# Reading the interface of a minibinder against a thioredoxin family protein

The target is a thioredoxin family protein from a Flavobacteriaceae bacterium: MARFGDLIDIEVPVLLEFYIEQDEISNTMYPVLKDVANALGKKAKVIKIDLEKNNKLAEALRIKGAPTLMIYKRGEMKWRQSGDEDANSLIDRLKDFCEN

The starting binder has 90 residues: MILVKELEIKRSKQIDGMVFLLENLTDPEYRYGSENSLRLKIPNSDVIVQVPFGEKSNIVKILSPTPITKEDREKVERLVDKFEEEVLAR

Predicted starting complex, target first:
């Protein structure tokens, strides 16, 4: 996997989902994130990160559980939330960062 | 605490720097000086590495509670060289 800094330091907003592979709530996010990616196309990037394979990253970001959602743009965190979210809410939130 | 060294890190690389330090400072107990920083001990030493959380600072500080010994200075130099190579130079 590319370094975390390289993933987040891009010109479009980046939606990150930190997940645990066999966690049922994390699994419900798969279709949600597909809908987000389809709706925004190249205006945003959606990335999934396995917490169990990235425990030092999880510690550095102070992640307590899965799923955890974050939005970054140009290397800066713009928003984070513990727990799941619906596609329309995520699309609306990402659109706020697509123009700036 | 006595300042031994400062390292400036690009804001987008701060998490990478923290991951590097967590991987390389084995069996550390870290302490918050505040919600804005993390402190990691260098193994077999009282020297610590202080890493900023958040957006207020991009400076990693290496601190010693007493004047640094030759042995601890060598440990610091090795850590800094590796940090510069693996985090800052990429």
């Amino acid at each position: 996997m590319a370094r975390f800094g390289d993933l987040i330091d891009i010109e479009v907003p980046v939606l990150l989902e930190f997940y645990i592979e066999q966690d049922e709530i994390s699994n419900t996010m798969y279709p949600v994130l597909k809908d987000v990616a389809n709706a925004l196309g190249k205006k945003a990037k959606v990335i999934k990160i396995d917490l169990e394979k990235n425990n030092k990253l999880a510690e550095a970001l102070r992640i307590k559980g899965a799923p955890t959602l974050m939005i970054y743009k140009r290397g800066e965190m713009k928003w984070r939330q513990s727990g799941d979210e619906d596609a329309n809410s995520l699309i609306d939130r990402l659109k706020d960062f697509c123009e700036n | 605490m006595i300042l031994v060294k400062e390292l400036e890190i690009k804001r987008s690389k701060q998490i990478d720097g923290m991951v590097f330090l967590l991987e390389n400072l084995t069996d550390p107990e870290y302490r918050y000086g505040s919600e804005n920083s993390l402190r990691l001990k260098i193994p077999n030493s009282d020297v610590i590495v202080q890493v900023p959380f958040g957006e207020k600072s991009n400076i990693v500080k290496i601190l010693s509670p007493t004047p640094i010994t030759k042995e601890d200075r060598e440990k610091v130099e090795r850590l800094v060289d590796k940090f510069e190579e693996e985090v800052l130079a990429r």

The site combines the target's Arg3, Phe4, Gly5 and Asp9 with a stretch from Lys56 to Arg62. The binder lays its first helix across both, while the end of its second helix approaches Arg3. Every structure and outcome here is a computer prediction, untested at the bench.

Each variant carries several swaps, all in the binder, and is compared with the incumbent, the best design so far.

## Along the first helix

Are tryptophan in place of Asp16, lysine in place of Leu22 and aspartate in place of Phe53 favourable for binding?

Result: Strongly unfavourable, the prediction says, with no reliable bound arrangement. Asp16 had hydrogen-bonded to the target's backbone at Phe4 and Gly5, Leu22 had rested against its Glu59 and Ala60, and Phe53, in a loop, had met its Arg62. Trading a small hydrogen-bond acceptor for a bulky ring, and two nonpolar groups for charges, plausibly disturbs all three spots.

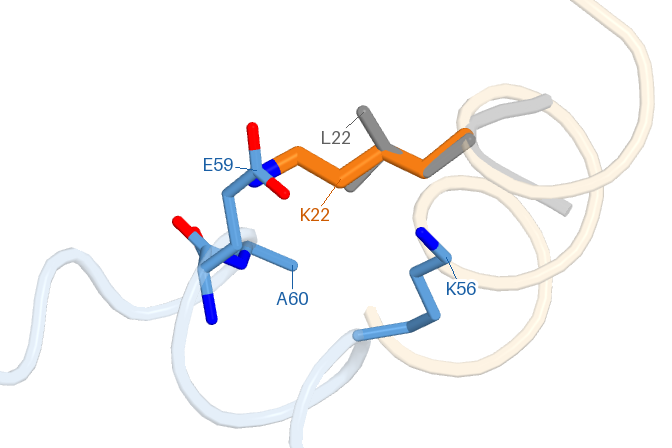
Lysine in place of Leu22, overlaid on the earlier pose near target Lys56, Glu59 and Ala60, with the old side chain gray, the new one orange and the target's residues blue. The close-ups each come from a single predicted structure, whose polar contacts are dashed; the text goes by what most predictions agree on, which may be fewer bonds.

Are valine in place of Ser12 and glycine in place of Leu40 expected to enhance or reduce affinity?

Result: Expected to enhance it, and both swaps enter the incumbent. Ser12 hydrogen-bonded to the target's Asp9; valine gives that up but nestles among Gly5, Ile8, Asp9 and Gly75. Position 40, on a strand, has no lasting target contact either way, so valine's broader fit is the likelier cause.

Elsewhere, the binder's Asp16 settles against target Phe4, and its Tyr30 gains a hydrogen bond to the backbone of target Glu59. Its Lys10, Ile15 and Phe53 lose their links to target Asp9, Ala60 and Arg62, respectively.

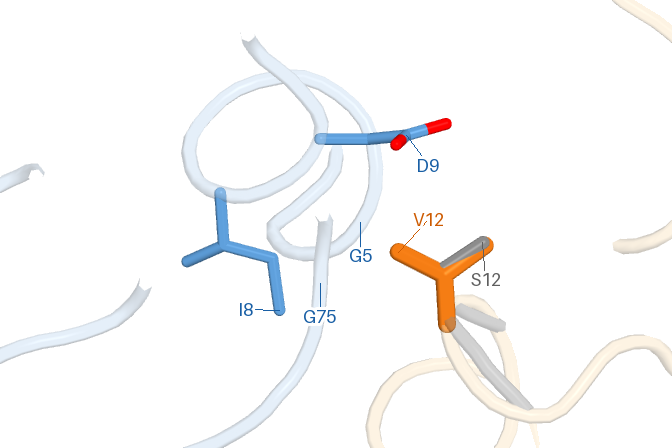
Valine in place of Ser12, with target Gly5, Ile8, Asp9 and Gly75.

## Around the target's Glu59 and Ala60

If only tighter binders make the budget, does a variant with lysine in place of Leu22, phenylalanine in place of Tyr30 and leucine in place of Glu86 qualify?

Result: It doesn't; predicted binding drops sharply, and the binder cannot be placed with confidence. Phenylalanine lacks the hydroxyl that tyrosine can offer the target's Glu59 backbone, and lysine again brings charge to a nonpolar contact. Glu86 bonded to the target's Arg3 through backbone, but its negative charge may also have suited that neighbour.

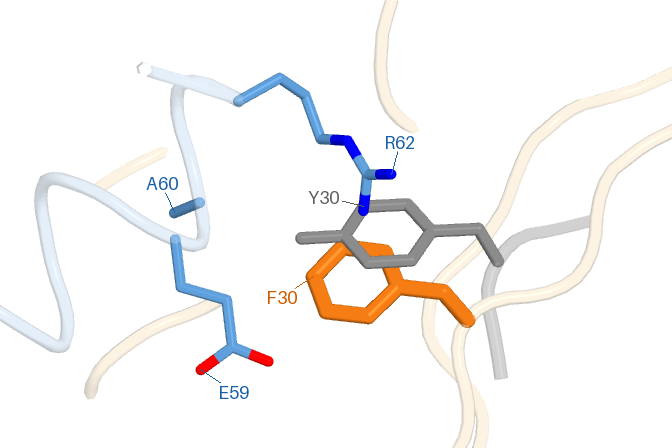
Phenylalanine in place of Tyr30, with target Glu59, Ala60 and Arg62.

How should we classify aspartate in place of Leu22, tryptophan in place of Glu86 and glutamate in place of Ala89: enhancing, reducing or neutral?

Result: Strongly affinity-reducing in the model, which finds no convincing complex. Aspartate puts a short acid where leucine covered the target's Ala60, close to the like charge of Glu59. The other swaps alter residues that made backbone hydrogen bonds with target Arg3, so they may share the blame.

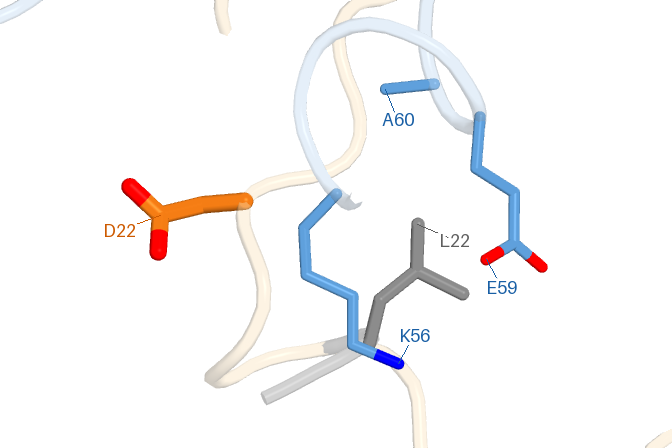
Aspartate in place of Leu22, overlaid on the earlier pose beside target Lys56, Glu59 and Ala60.

## The second helix and the target's Arg3

Is the variant with methionine in place of Ile15, aspartate in place of Glu86 and glutamate in place of Leu88 an improvement or a regression?

Result: A predicted regression. Methionine keeps isoleucine's contacts with the target's Phe4 and Leu61 and adds Ala60. Asp86 retains the backbone bond to target Arg3 and the binder's Glu85 gains one, while position 88 loses only a glancing touch. These contacts don't explain the decline.

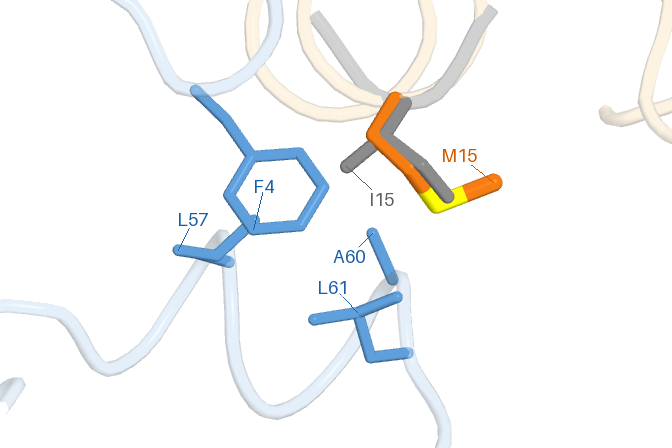
Methionine in place of Ile15, with target Phe4, Leu57, Ala60 and Leu61.

Are isoleucine in place of Tyr32 and aspartate in place of both Glu85 and Glu86 favourable or unfavourable?

Result: Unfavourable for predicted binding. Tyr32, in a loop, hydrogen-bonded to the target's Arg62, whereas isoleucine makes no sustained contact. Both aspartates form backbone bonds with target Arg3. Losing the Arg62 contact may matter, although aspartate is also a poorer helix former than glutamate.

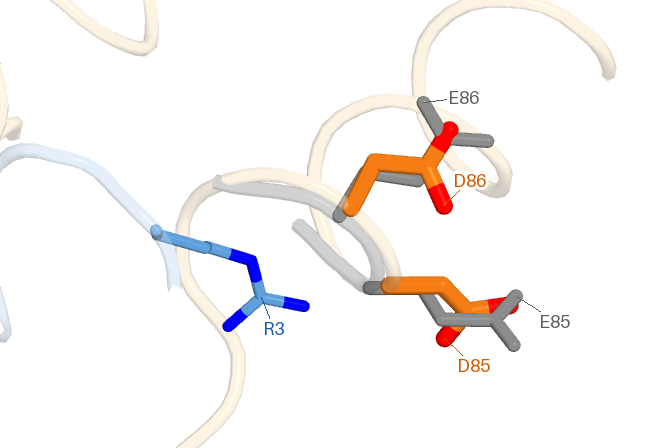
Aspartate in place of Glu85 and Glu86, with target Arg3.

## Where the two helices meet the target

Should alanine in place of Leu22 and proline in place of Glu85 raise or lower affinity?

Result: They are expected to lower it greatly. Alanine touches the target's Lys56 but no longer reaches Glu59 or Ala60, which suggests that position 22 needs bulk as well as nonpolar character. The binder's Glu23 loses Lys56, while its Ile15 regains Ala60. Proline drops a faint contact with target Arg3 and may also distort the second helix.

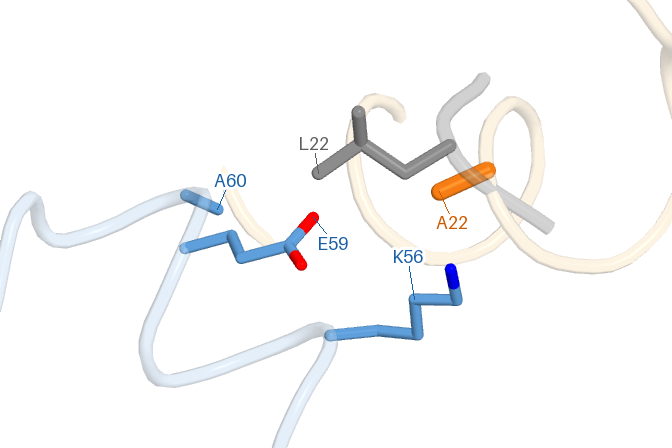
Alanine in place of Leu22, with target Lys56, Glu59 and Ala60.

Do valine in place of Asp16, glutamate in place of Leu22 and asparagine in place of Tyr30 earn a spot on a shortlist of stronger binders?

Result: They don't; modelled binding falls steeply, leaving no dependable docking. Valine's side chain cannot accept hydrogen bonds from the target's backbone, glutamate brings an acid toward its Glu59, and asparagine removes the ring that lay against its Arg62. Any of these could be costly.

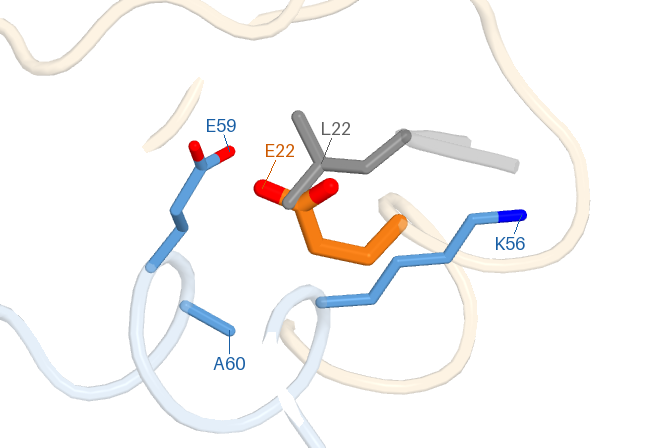
Glutamate in place of Leu22, with target Lys56, Glu59 and Ala60.

Which class fits threonine in place of Asp16, isoleucine in place of Glu23 and glycine in place of Ala89: enhancing, reducing or neutral?

Result: Heavily affinity-reducing by prediction, with the binder's position unresolved. Threonine can hydrogen-bond, but probably cannot mimic a carboxylate against the target's Phe4 and Gly5 backbone. Isoleucine removes a negative charge beside target Lys56, and glycine may loosen the tail that bonded to Arg3.

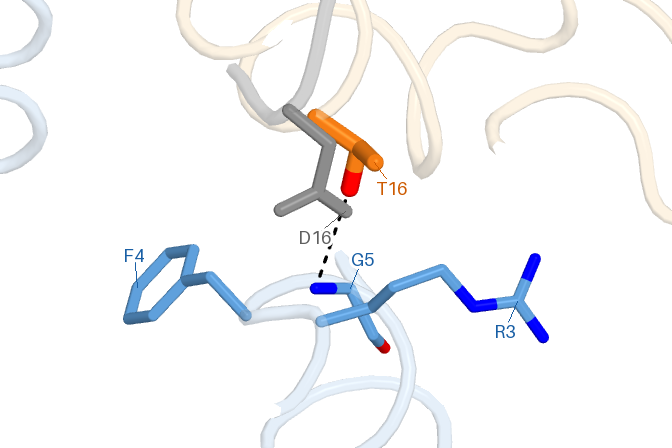
Threonine in place of Asp16, with target Arg3, Phe4 and Gly5.

## Beside the target's Arg62

Do arginine in place of Lys10, tryptophan in place of Tyr30 and serine in place of Ala89 improve on the incumbent or fall behind it?

Result: A predicted improvement, and all three carry forward. On the second strand, tryptophan gives up tyrosine's hydrogen bond and lies against the target's Glu59 and Arg62. Arg10 just reaches target Asp9, where lysine had no lasting contact, while Ser89 only brushes Arg3. The larger ring may supply useful surface, though its effect is not isolated.

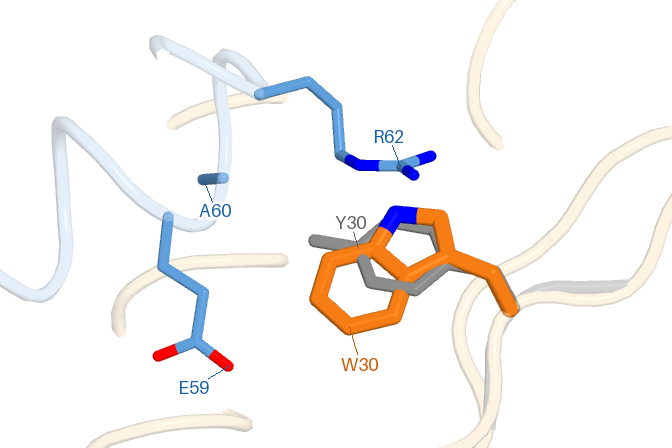
Tryptophan in place of Tyr30, with target Glu59, Ala60 and Arg62.

Do glutamine in place of Lys13, phenylalanine in place of Tyr32 and arginine in place of Lys61 favour or disfavour binding?

Result: The prediction is favourable, and this variant becomes the incumbent. Glutamine sacrifices a salt bridge with the target's Asp6 but removes a positive charge near its Arg3. Phe32 rests against target Arg62 where tyrosine hydrogen-bonded; since isoleucine lost contact here, a ring may matter more than a hydroxyl. The binder's Arg61 makes no persistent contact, and its Met18 eases away from target Ala60.

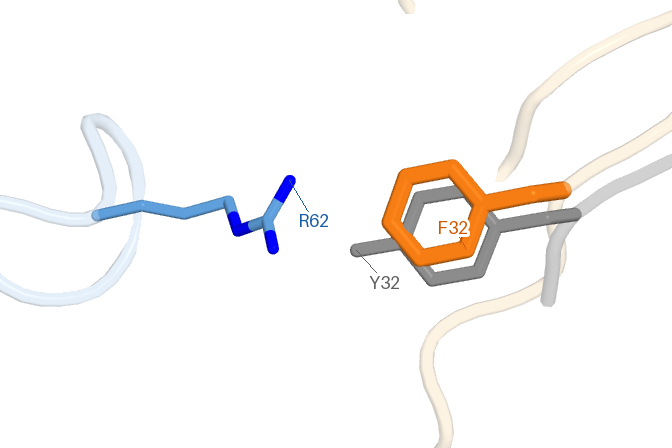
Phenylalanine in place of Tyr32, with target Arg62.

## The contact face of the first helix

Would aspartate in place of Val12 and glutamate in place of both Asp16 and Leu22 enhance or reduce affinity?

Result: A large reduction is expected, and no trustworthy complex emerges. Valine sat against the target's Asp9 and Gly75, and leucine against its Lys56, Glu59 and Ala60. Both swaps therefore put acids next to acids, while Glu16 may overshoot the backbone that aspartate reached.

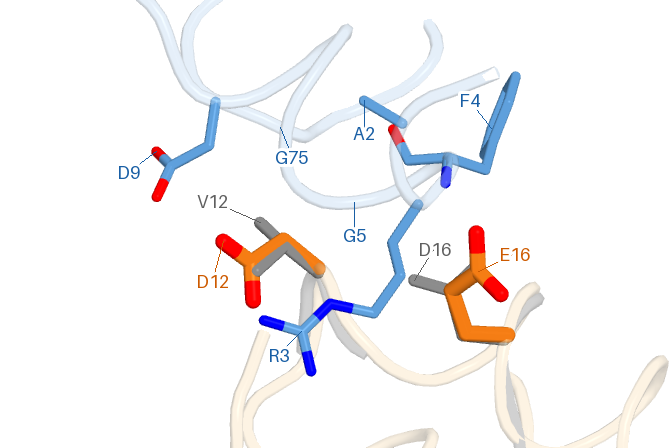
Glutamate in place of Asp16 and aspartate in place of Val12, overlaid on the earlier pose with target Ala2, Arg3, Phe4, Gly5, Asp9 and Gly75.

With room only for gains in binding, would we keep glutamate in place of Asp16, leucine in place of Met18 and isoleucine in place of Val19?

Result: No; computed binding plunges, and the binder's placement becomes uncertain. Met18 only grazed the target, but Asp16 bonded to its backbone and Val19 fitted against its Lys56 and Leu57. Each of those two grows by one carbon, so even conservative swaps may crowd this face.

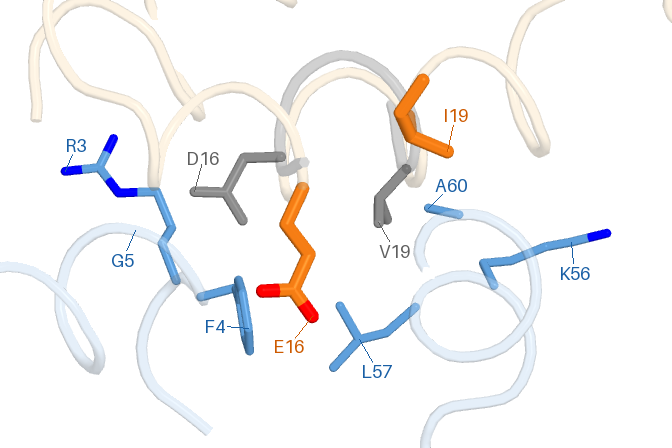
Glutamate in place of Asp16 and isoleucine in place of Val19, overlaid on the earlier pose with target Arg3, Phe4, Gly5, Lys56, Leu57 and Ala60.

Are proline in place of Val12 and alanine in place of Glu23 best classed as enhancing, reducing or neutral?

Result: Strongly affinity-reducing in the model, which settles on no bound position. Proline could reshape the helix where valine met the target's Asp9 and Gly75. Alanine has neither glutamate's reach nor its charge for target Lys56.

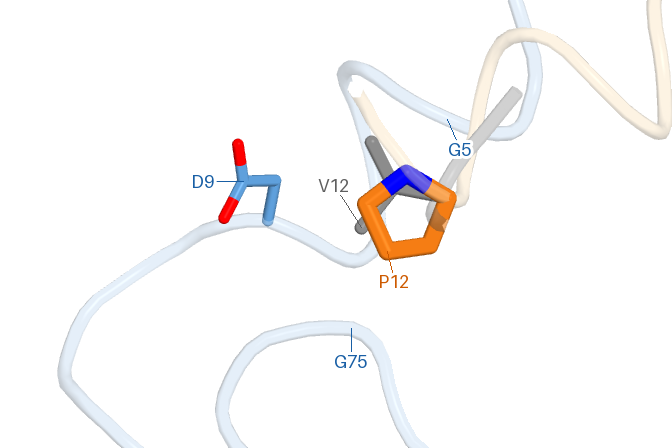
Proline in place of Val12, overlaid on the earlier pose near target Gly5, Asp9 and Gly75.

## Near the target's Lys56

Do glutamine in place of Leu22, histidine in place of Glu23 and leucine in place of Glu86 amount to an improvement or a regression?

Result: A major predicted regression, without a credible docking. Glutamine is uncharged but still polar, and probably covers the target's Ala60 less comfortably than leucine. The other swaps remove acids beside the target's Lys56 and Arg3.

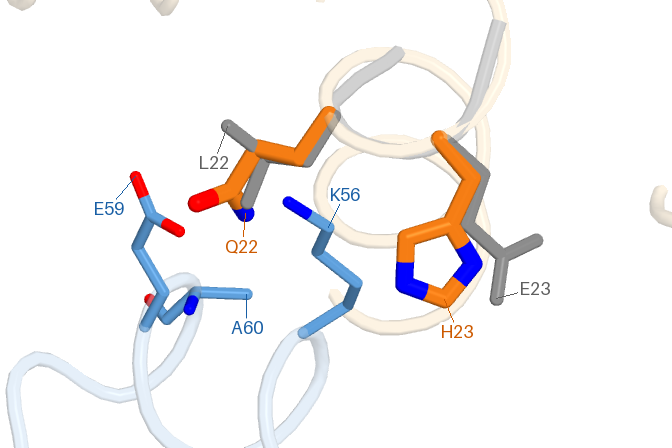
Glutamine in place of Leu22 and histidine in place of Glu23, overlaid on the earlier pose with target Lys56, Glu59 and Ala60.

Are arginine in place of Leu22, glutamate in place of Trp30 and isoleucine in place of Val87 favourable or unfavourable?

Result: Very unfavourable by prediction, with no well-defined complex. The new charges might seem to complement the target's Glu59 and Arg62, but they replace two large side chains that covered its Ala60, and pairing probably cannot repay that loss. Val87 bonded to target Arg3 through backbone, so isoleucine's part is unclear.

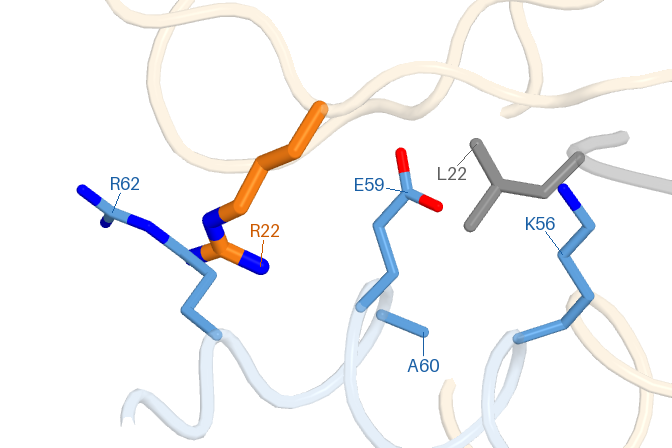
Arginine in place of Leu22, overlaid on the earlier pose with target Lys56, Glu59, Ala60 and Arg62.

## What the target wants

The best design overall is the incumbent that introduced Gln13, Phe32 and Arg61: MILVKELEIRRVQQIDGMVFLLENLTDPEWRFGSENSLRGKIPNSDVIVQVPFGEKSNIVRILSPTPITKEDREKVERLVDKFEEEVLSR

It also inherits Arg10, Val12, Trp30, Gly40 and Ser89. It is predicted to bind far better than the start, with a confidently modelled interface.

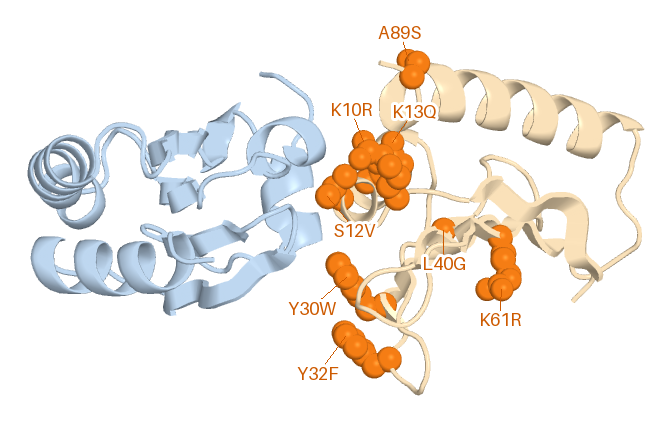
The final complex, with the target pale blue, the binder pale orange and side chains that differ from the start as orange spheres.

The predictions favour a closely fitted nonpolar face on the binder's first helix: Val12 against the target's Asp9 and Gly75, Ile15 against Phe4 and Leu61, Val19 against Lys56 and Leu57, and Leu22 against Lys56, Glu59 and Ala60. They also favour a short acid at 16 for the target's Phe4 and Gly5 backbone, Glu23 beside its Lys56, and Arg10 forming a salt bridge with its Asp9. Aromatic rings at 30 and 32 suit the target's Arg62, while binder residues 86, 87 and 89 hold Arg3 through backbone hydrogen bonds.

The predictions argue against polar, charged or tiny side chains at 22, replacing Asp16 or Glu23, and prolines in the helices. Because the swaps always came in groups, these preferences are inferences, best supported at positions 16 and 22.